Researcher: Which surface does the binder cover? The target is a helix-turn-helix domain-containing protein from Burkholderiaceae, and the binder is an antibody Fv, numbered sequentially along each chain.

Target: MALEPEQAVGEVLRSLRRRKGLPQEALAHAADMERNYVSLIELGRHSPSVRVIWKICAALEVTPSAFLAAAEARLGEHAKRTSASD

Starting design: VH: EVQLVESGPALVKPTQTLTLTCSFSGFSLGSGISNVSWIRQPPGKALEWLALIIHSKIFTYITYSSSLKTRLTISKDTSKSQVVLTMTNMDPVDTATYYCARGESLSEDDDAVIHLWGRGTLVTVSS VL: QPVLTQPPSASGTPGQRVTISCSGSSSIIEDYDISWYQQVPGTAPKLLIYGNSNRASGVPDRFSGSKSATSASLAISGLQSEDEADYYCAARDDNVKGLYVFGGGTKLTVL

The two are predicted to dock like this:
């Protein structure tokens, strides 16, 4: 099954948040949003706006370009794994 | 090299307020996201987590043990690389070794864990 | 506040395999990673296992962790006398508020 862009973004968000040791509520507080909204993004159930990506990246102390590059990398790695049979 | 050192009184009288300081070297509260907890252990008893402070240049997030939150205050002093815990209305049952510790994630897929511990400081609450 | 329950004690002889359990509500065990700490008497705790089953740096292969839907386990194979210590499981609700919970601890005696 293909990994969708919003799923890749959600995986990167969860990974970076956990690497920084932040609970969802701490990230939500830092980014001035609700914890449930952070949860929906991480689950790939919401496609965040450009403004939301900037706010999240500021809270995580990463650049939006690095954030999105990580999402592209996950999409590429997933494609390699799903095509490796036969 | 990263080190944490607890300091505070060894003896406190009942009803008094305890103030404990955790001092760091090798990292700073203002140089990125930091994650510091206080944990205590009564003699011969289990570890009990007390409080968490997460601090960065743009935000501070604090949470407390729900059973003790009315008695606890945690704060940071980034100018001194210190975290301070205050606990009001001390009672003999609060006699314990108090630890400060740094939380960190050891991989991108796992919860943060308490990896670096101070040596602890024994606080006795007695008349 | 969430509760993690451990047996208060465990014992074994050198060379045996012992298992220490950690139980709680299914929401705690299922939803959160379990970590394990060793505390030799008179010292600060030391991290053994994180992420349910990953050994911390320097921890011998004879320590292993696992998790099911309702419980987590620490196993020690090839038991040695220096393994005599207190062992704590812990969980943190990283997906919510970051509340951290320790189990009650298990005193392991090596006979």
């Amino acid at each position: 099954m293909a990994l969708e862009p919003e799923q890749a973004v959600g995986e990167v968000l969860r990974s970076l948040r956990r690497r920084k040791g932040l609970p969802q509520e701490a990230l939500a507080h830092a980014a001035d949003m609700e914890r449930n909204y952070v949860s929906l993004i991480e689950l790939g159930r919401h496609s965040p706006s450009v403004r939301v990506i900037w706010k999240i990246c500021a809270a995580l102390e990463v650049t939006p370009s690095a954030f999105l590059a990580a999402a592209e990398a996950r999409l590429g790695e997933h494609a390699k794994r799903t095509s490796a049979s036969d | 090299e990263v080190q944490l050192v607890e300091s505070g009184p060894a003896l406190v009288k009942p009803t008094q307020t305890l103030t404990l300081t955790c001092s760091f070297s090798g990292f700073s509260l203002g140089s990125g996201i930091s994650n510091v907890s206080w944990i205590r252990q009564p003699p011969g008893k289990a570890l009990e987590w007390l409080a968490l402070i997460i601090h960065s240049k743009i935000f501070t997030y604090i949470t407390y043990s729900s059973s003790l939150k009315t008695r606890l205050t945690i704060s940071k002093d980034t100018s001194k690389s210190q975290v301070v815990l205050t606990m009001t209305n001390m009672d003999p049952v609060d006699t314990a070794t108090y630890y400060c510790a740094r939380g960190e994630s050891l991989s991108e897929d796992d919860d943060a864990v308490i990896h670096l511990w101070g040596r602890g400081t024994l606080v006795t609450v007695s008349s | 506040q969430p509760v993690l329950t451990q047996p208060p004690s465990a014992s074994g002889t050198p060379g045996q395999r012992v298992t220490i359990s950690c139980s709680g509500s299914s929401s705690i065990i299922e939803d959160y990673d379990i970590s394990w700490y060793q505390q030799v008497p008179g010292t600060a705790p030391k991290l053994l296992i994180y992420g349910n089953s990953n050994r911390a740096s320097g921890v011998p292969d004879r320590f292993s962790g696992s998790k099911s839907a309702t419980s987590a386990s620490l196993a020690i194979s090839g038991l040695q006398s220096e393994d005599e210590a207190d062992y704590y499981c812990a969980a943190r609700d990283d997906n919510v508020k970051g509340l951290y919970v320790f189990g009650g601890g298990t005193k392991l005696t090596v006979l």

Modeller: It covers the arginine-rich end of one target helix, the turn from Gly21 to Pro23, the next helix, and a neighbouring patch around Leu60. Heavy CDR-H1 and CDR-H2 lie over the mostly nonpolar part, while CDR-H3 and the light chain meet the arginines. All structures and binding effects here are computed, not measured.

Researcher: What does light R92Q do?

Modeller: Predicted affinity increases. Light Arg92 in CDR-L3 hydrogen-bonds to the backbone of target Gly21, whereas glutamine makes no lasting contact. However, light Asp94 gains a salt bridge with target Arg18, and light Asn95 gains hydrogen bonds to Arg18 and the Gln24 backbone. Removing a positive charge may help the loop settle against this basic surface. This becomes the current lead.

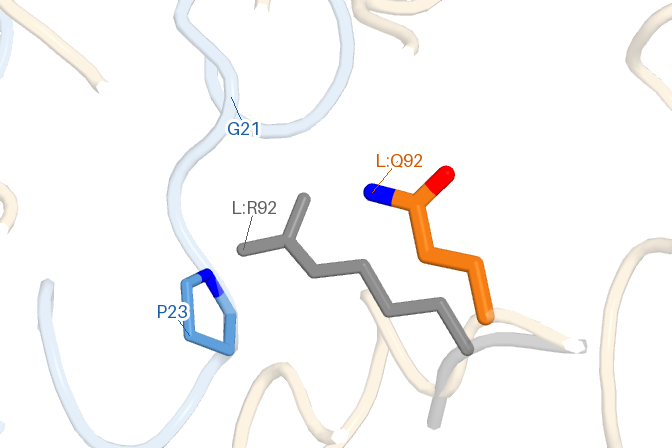
Light R92Q near target Gly21 and Pro23, with the old side chain gray, the new one orange and target residues blue. Each close-up shows one of several predicted models, with close polar atoms joined by dashes; the text follows the consensus of the predictions, so the two can differ.

Researcher: And heavy N35K, in CDR-H1?

Modeller: It underperforms in silico and is dropped. Lysine keeps the asparagine's hydrogen bond to the target Gly21 backbone and also rests against that residue. Light Val96 gains a backbone bond with target Gln24, but light Asp94 loses its bridge to Arg18. A long, positive side chain is probably a poor match so near the target's arginines.

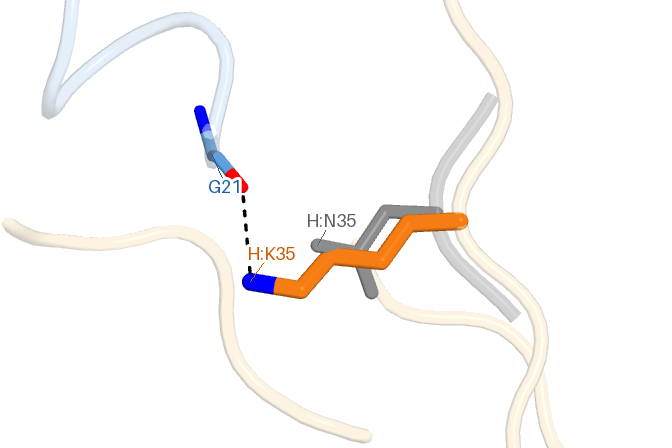
Heavy N35K beside target Gly21.

Researcher: What about heavy I54L and T60G with light D94N?

Modeller: The combination is expected to reduce affinity sharply and is set aside. In the current lead, heavy Ile54 lies against target Leu22 and Pro23, and the heavy Thr60 backbone bonds to His29. Light Asp94 has a backbone bond to Arg17 and the bridge to Arg18. The variant cannot be placed reliably, so its contacts are unknown. Lost charge, altered shape or a looser CDR-H2 could each contribute.

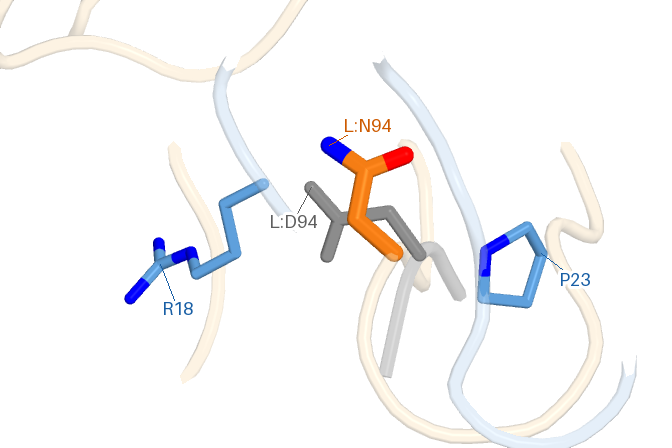
Light D94N with target Arg18 and Pro23.

Researcher: How does light V96Y fare?

Modeller: The modelled interaction gets much stronger, making this the current lead. Like valine, tyrosine bonds backbone to backbone with target Glu25 and leans on Arg35. The changes are elsewhere: light Asp94 gains a salt bridge with Arg17 and takes over the Gln24 backbone bond from light Asn95, and heavy Tyr61 reaches His29. Light Asn95 lets go of Arg18, and heavy Ile33 of Leu22. The benefit may come from how CDR-L3 sits as a whole.

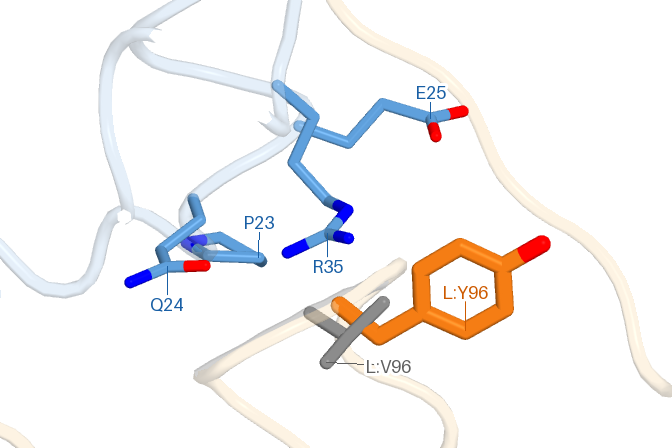
Light V96Y among target Pro23, Gln24, Glu25 and Arg35.

Researcher: What happens with light Y96A?

Modeller: Predicted affinity is essentially unchanged, and tyrosine stays. Alanine keeps the backbone bond with target Glu25 but loses the Arg35 contact, while light Lys97 switches from resting on Glu25 to forming a salt bridge with it. The ring therefore seems dispensable. Since tyrosine and alanine both serve, valine's branching next to the backbone may have been the drawback.

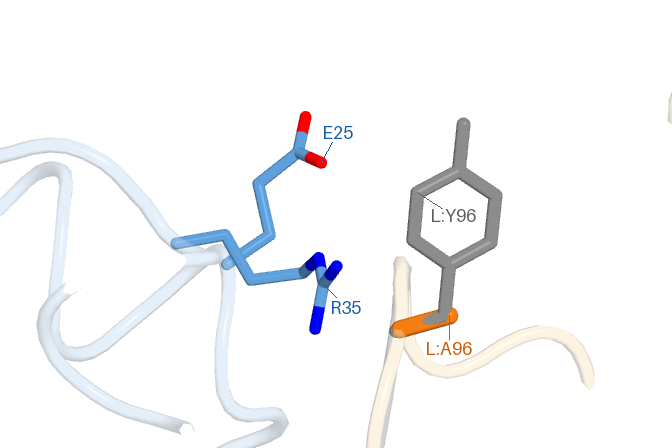
Light Y96A with target Glu25 and Arg35.

Researcher: And heavy L52V, Y61I and D111A together?

Modeller: That design is expected to be a much weaker binder and is discarded. Heavy Leu52 only grazes target Pro23, but heavy Tyr61 covers Glu25, Ala26 and His29, and heavy Asp111 lies against Arg18 in a salt bridge. No dependable complex emerges for the variant. Removing a broad ring or a charge partner could be costly, but this step cannot separate the substitutions.

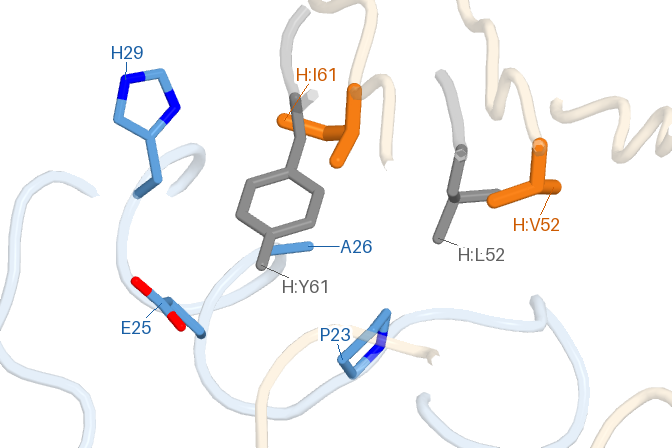
Heavy Y61I and L52V near target Pro23, Glu25, Ala26 and His29.

Researcher: What does light K97S do?

Modeller: Predicted affinity decreases steeply, so lysine stays. Its long side chain lies along target Glu25, whereas serine only brushes Glu25 and Pro23. Light Asn95 also loses its hydrogen bond to Arg17. Lysine probably supplies both reach and a suitable charge at this acidic spot.

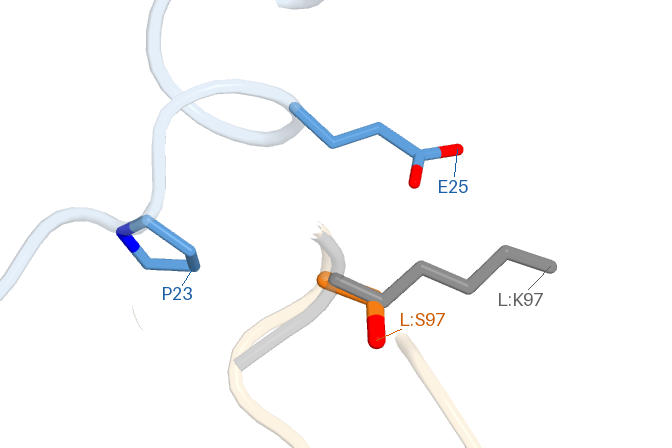
Light K97S beside target Pro23 and Glu25.

Researcher: And its neighbour, light G98A?

Modeller: It underperforms by a wide margin in silico, and glycine is retained. The added methyl turns a glancing contact with target Pro23 into a firm one, and some other contacts appear, including heavy Ile33 with Leu22. Yet heavy Thr60 and Tyr61 both lose His29, and light Asp94 loses its Arg17 bridge. Glycine may provide clearance, or a backbone shape that alanine adopts poorly.

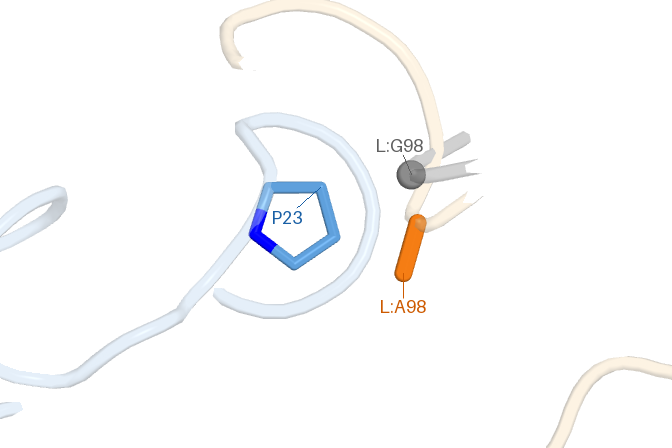
Light G98A next to target Pro23.

Researcher: What about light D33L, in CDR-L1?

Modeller: The modelled interaction gets far weaker, so aspartate stays. It forms a salt bridge with target Arg18, while leucine finds no stable partner. Light Asp94 also loses its Arg17 bridge and Gln24 backbone bond. Heavy Ile33 gains contact with Leu22 and Leu60, and heavy Tyr61 trades His29 for Pro23, but this apparently cannot replace the charge pairing.

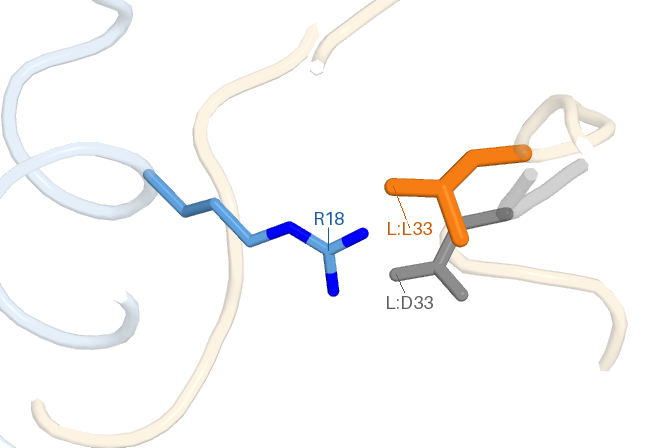
Light D33L with target Arg18.

Researcher: How about heavy F59S with light N95T and Y96K?

Modeller: Together they are expected to reduce affinity greatly and are not kept. In the current lead, heavy Phe59 sits against target Leu22 and Ala30. Light Asn95 hydrogen-bonds to Arg14 and Arg17 and, through its backbone, to Arg35, which light Tyr96 also contacts. The variant's placement is too uncertain to read. Lost nonpolar cover, altered hydrogen bonding and a lysine near Arg35 are all possible causes.

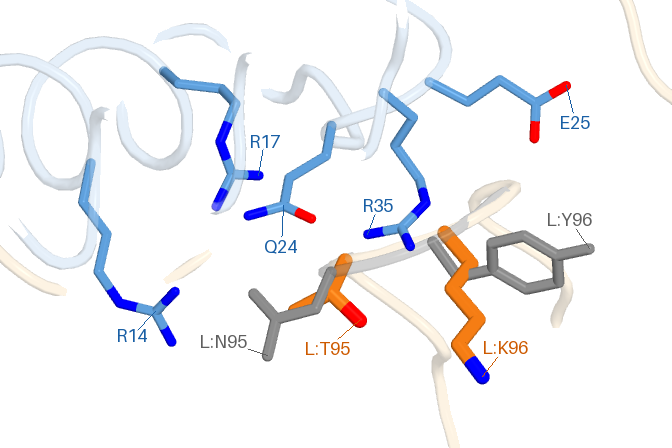
Light N95T and Y96K with target Arg14, Arg17, Gln24, Glu25 and Arg35.

Researcher: And heavy N35I, S56K and D110E?

Modeller: Predicted affinity decreases, and the current lead stands. Heavy Ile35 replaces the hydrogen bond to target Gly21 with simple contact. Heavy Lys56 skims Lys20 and Leu22 as well as the Glu61 that serine skimmed, and heavy Glu110 stays as marginal to Arg19 as aspartate was. Heavy Asp109 gains a bridge to Arg19, and heavy Lys57 a backbone bond to Glu61. However, heavy Ile33 loses Glu61, Ile54 loses Pro23, and Thr60 loses His29. The heavy loops seem to shift, though no single substitution can be blamed.

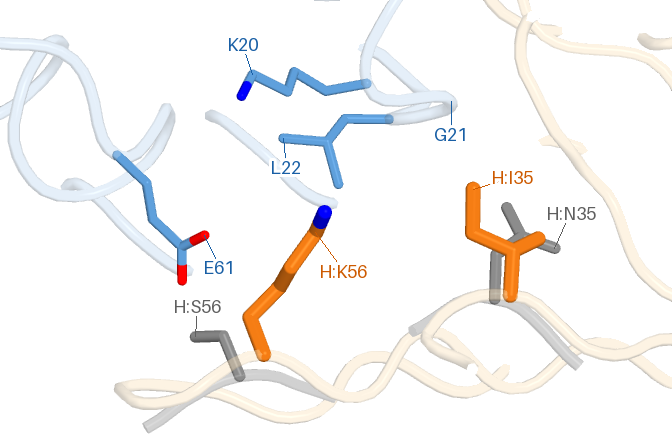
Heavy N35I and S56K near target Lys20, Gly21, Leu22 and Glu61.

Researcher: What does light N95H do?

Modeller: It is expected to be a far weaker binder and is dropped. Histidine gives up the asparagine's bonds to target Arg14, Arg17 and Arg35, making backbone bonds with Gln24 and Glu25 instead. Light Tyr96 loses its own Glu25 bond, and CDR-H2 loses contacts with Pro23 and His29. The bulkier ring probably fits poorly among the arginines and displaces the loop.

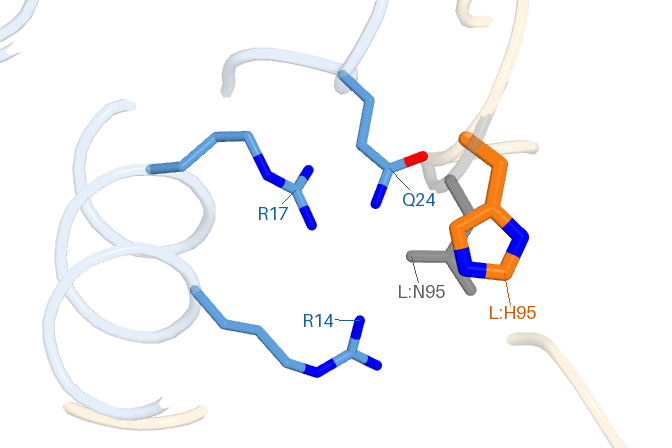
Light N95H with target Arg14, Arg17 and Gln24.

Researcher: And light N95D?

Modeller: It performs about equally in silico, so asparagine stays. Aspartate, similar in size, replaces the hydrogen bonds with salt bridges to target Arg14, Arg17 and Arg18. It also comes close to the like-charged target Glu42, and light Asp94 loses its Arg17 bridge. These gains and costs plausibly cancel.

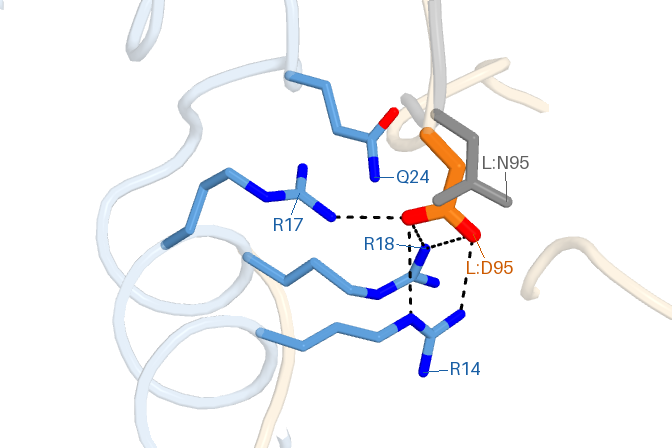
Light N95D with target Arg14, Arg17, Arg18 and Gln24.

Researcher: What about heavy S105W, in CDR-H3?

Modeller: Predicted affinity decreases markedly, and serine is kept. Tryptophan lies against target Arg19, which serine hardly reaches, and heavy Tyr61 gains a hydrogen bond to Glu25. Light Asp94 loses its Arg17 bridge. The contacts do not fully explain so large a drop, though the bulky ring may disturb CDR-H3.

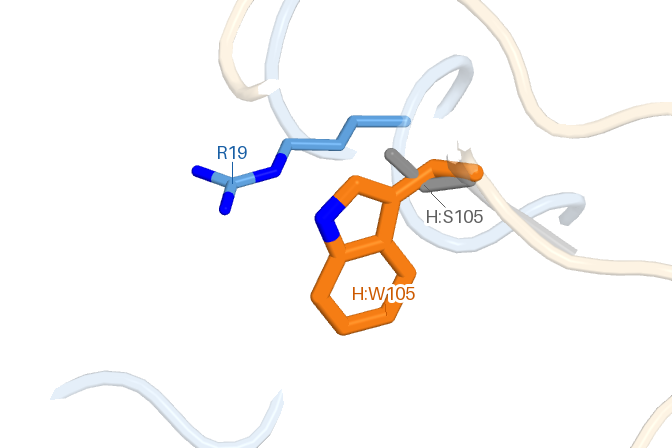
Heavy S105W beside target Arg19.

Researcher: And heavy N35V and E108P with light Y32H?

Modeller: The set is expected to enhance affinity and becomes the current lead. Heavy Val35 rests on target Gly21 without the hydrogen bond, heavy Pro108 gives up glutamate's backbone bond to Arg19, and light position 32 makes no consistent contact either way. Heavy Ile33 gains Leu22 and Leu60, and heavy Asp109 bridges to Arg19, although light Asn95 loses Arg17. Closer nonpolar contact may help, but the credit belongs to the set.

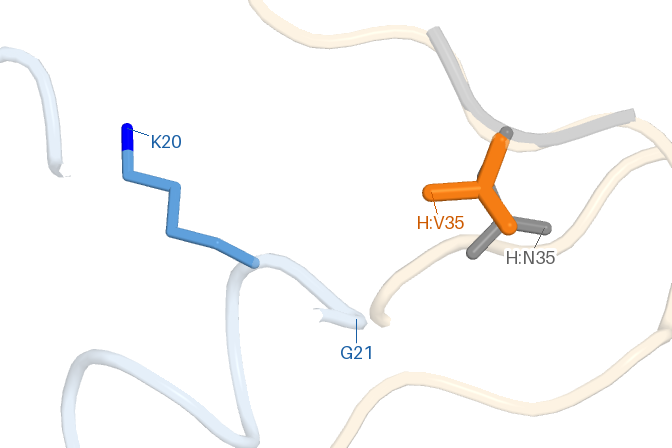
Heavy N35V near target Lys20 and Gly21.

Researcher: What does heavy P108K do?

Modeller: The modelled interaction stays about as strong, and proline remains. Lysine restores the backbone bond to target Arg19, which proline only grazes, and light Asn95 swaps Arg14 for Arg17. Neither that backbone bond nor proline's rigidity appears decisive.

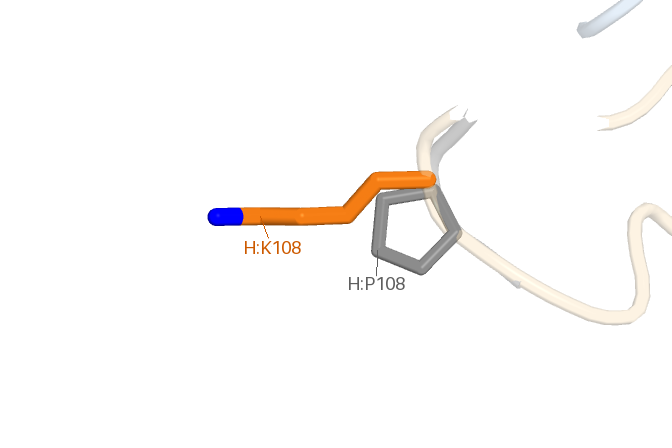
Heavy P108K, with no target residue close enough to be drawn.

Researcher: Which design comes out best overall?

Modeller: The one carrying light R92Q, V96Y and Y32H with heavy N35V and E108P. It is expected to be a much stronger binder than the start, and its interface is modelled with confidence.

Final design: VH: EVQLVESGPALVKPTQTLTLTCSFSGFSLGSGISVVSWIRQPPGKALEWLALIIHSKIFTYITYSSSLKTRLTISKDTSKSQVVLTMTNMDPVDTATYYCARGESLSPDDDAVIHLWGRGTLVTVSS VL: QPVLTQPPSASGTPGQRVTISCSGSSSIIEDHDISWYQQVPGTAPKLLIYGNSNRASGVPDRFSGSKSATSASLAISGLQSEDEADYYCAAQDDNYKGLYVFGGGTKLTVL

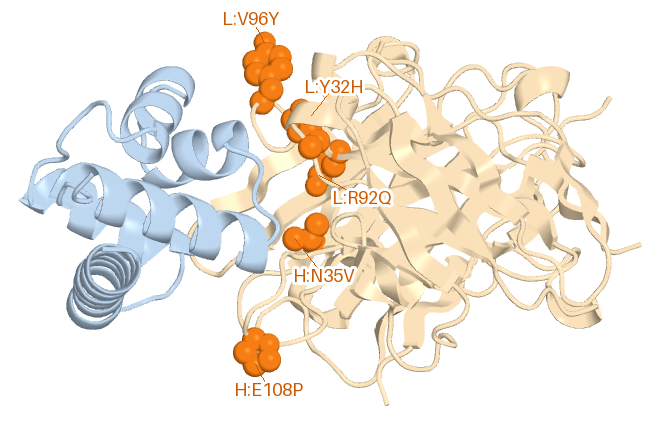
The whole final complex, with the target pale blue, the binder pale orange and side chains that differ from the start as orange spheres.

Researcher: So what does this target want from a binder?

Modeller: The predictions favor acidic partners for target Arg17, Arg18 and Arg19, supplied by light Asp33 and Asp94 and heavy Asp109 and Asp111. Of these, only light Asp33 is tested alone. Around target Leu22, Pro23 and the following helix, the favored designs keep nonpolar and aromatic cover from heavy Ile33, Ile54, Phe59 and Tyr61, though that evidence comes from contacts and combined substitutions.

In CDR-L3, the predictions favor neutral glutamine at 92, compact asparagine or aspartate at 95, tyrosine or alanine over valine at 96, lysine at 97 facing target Glu25, and glycine at 98. Heavy 108 accepts proline or lysine, and valine at heavy 35 is supported only as part of a set. The predictions argue against positive charge at light 92 or heavy 35, and against extra bulk at light 95, light 98 or heavy 105, even where it adds a local contact.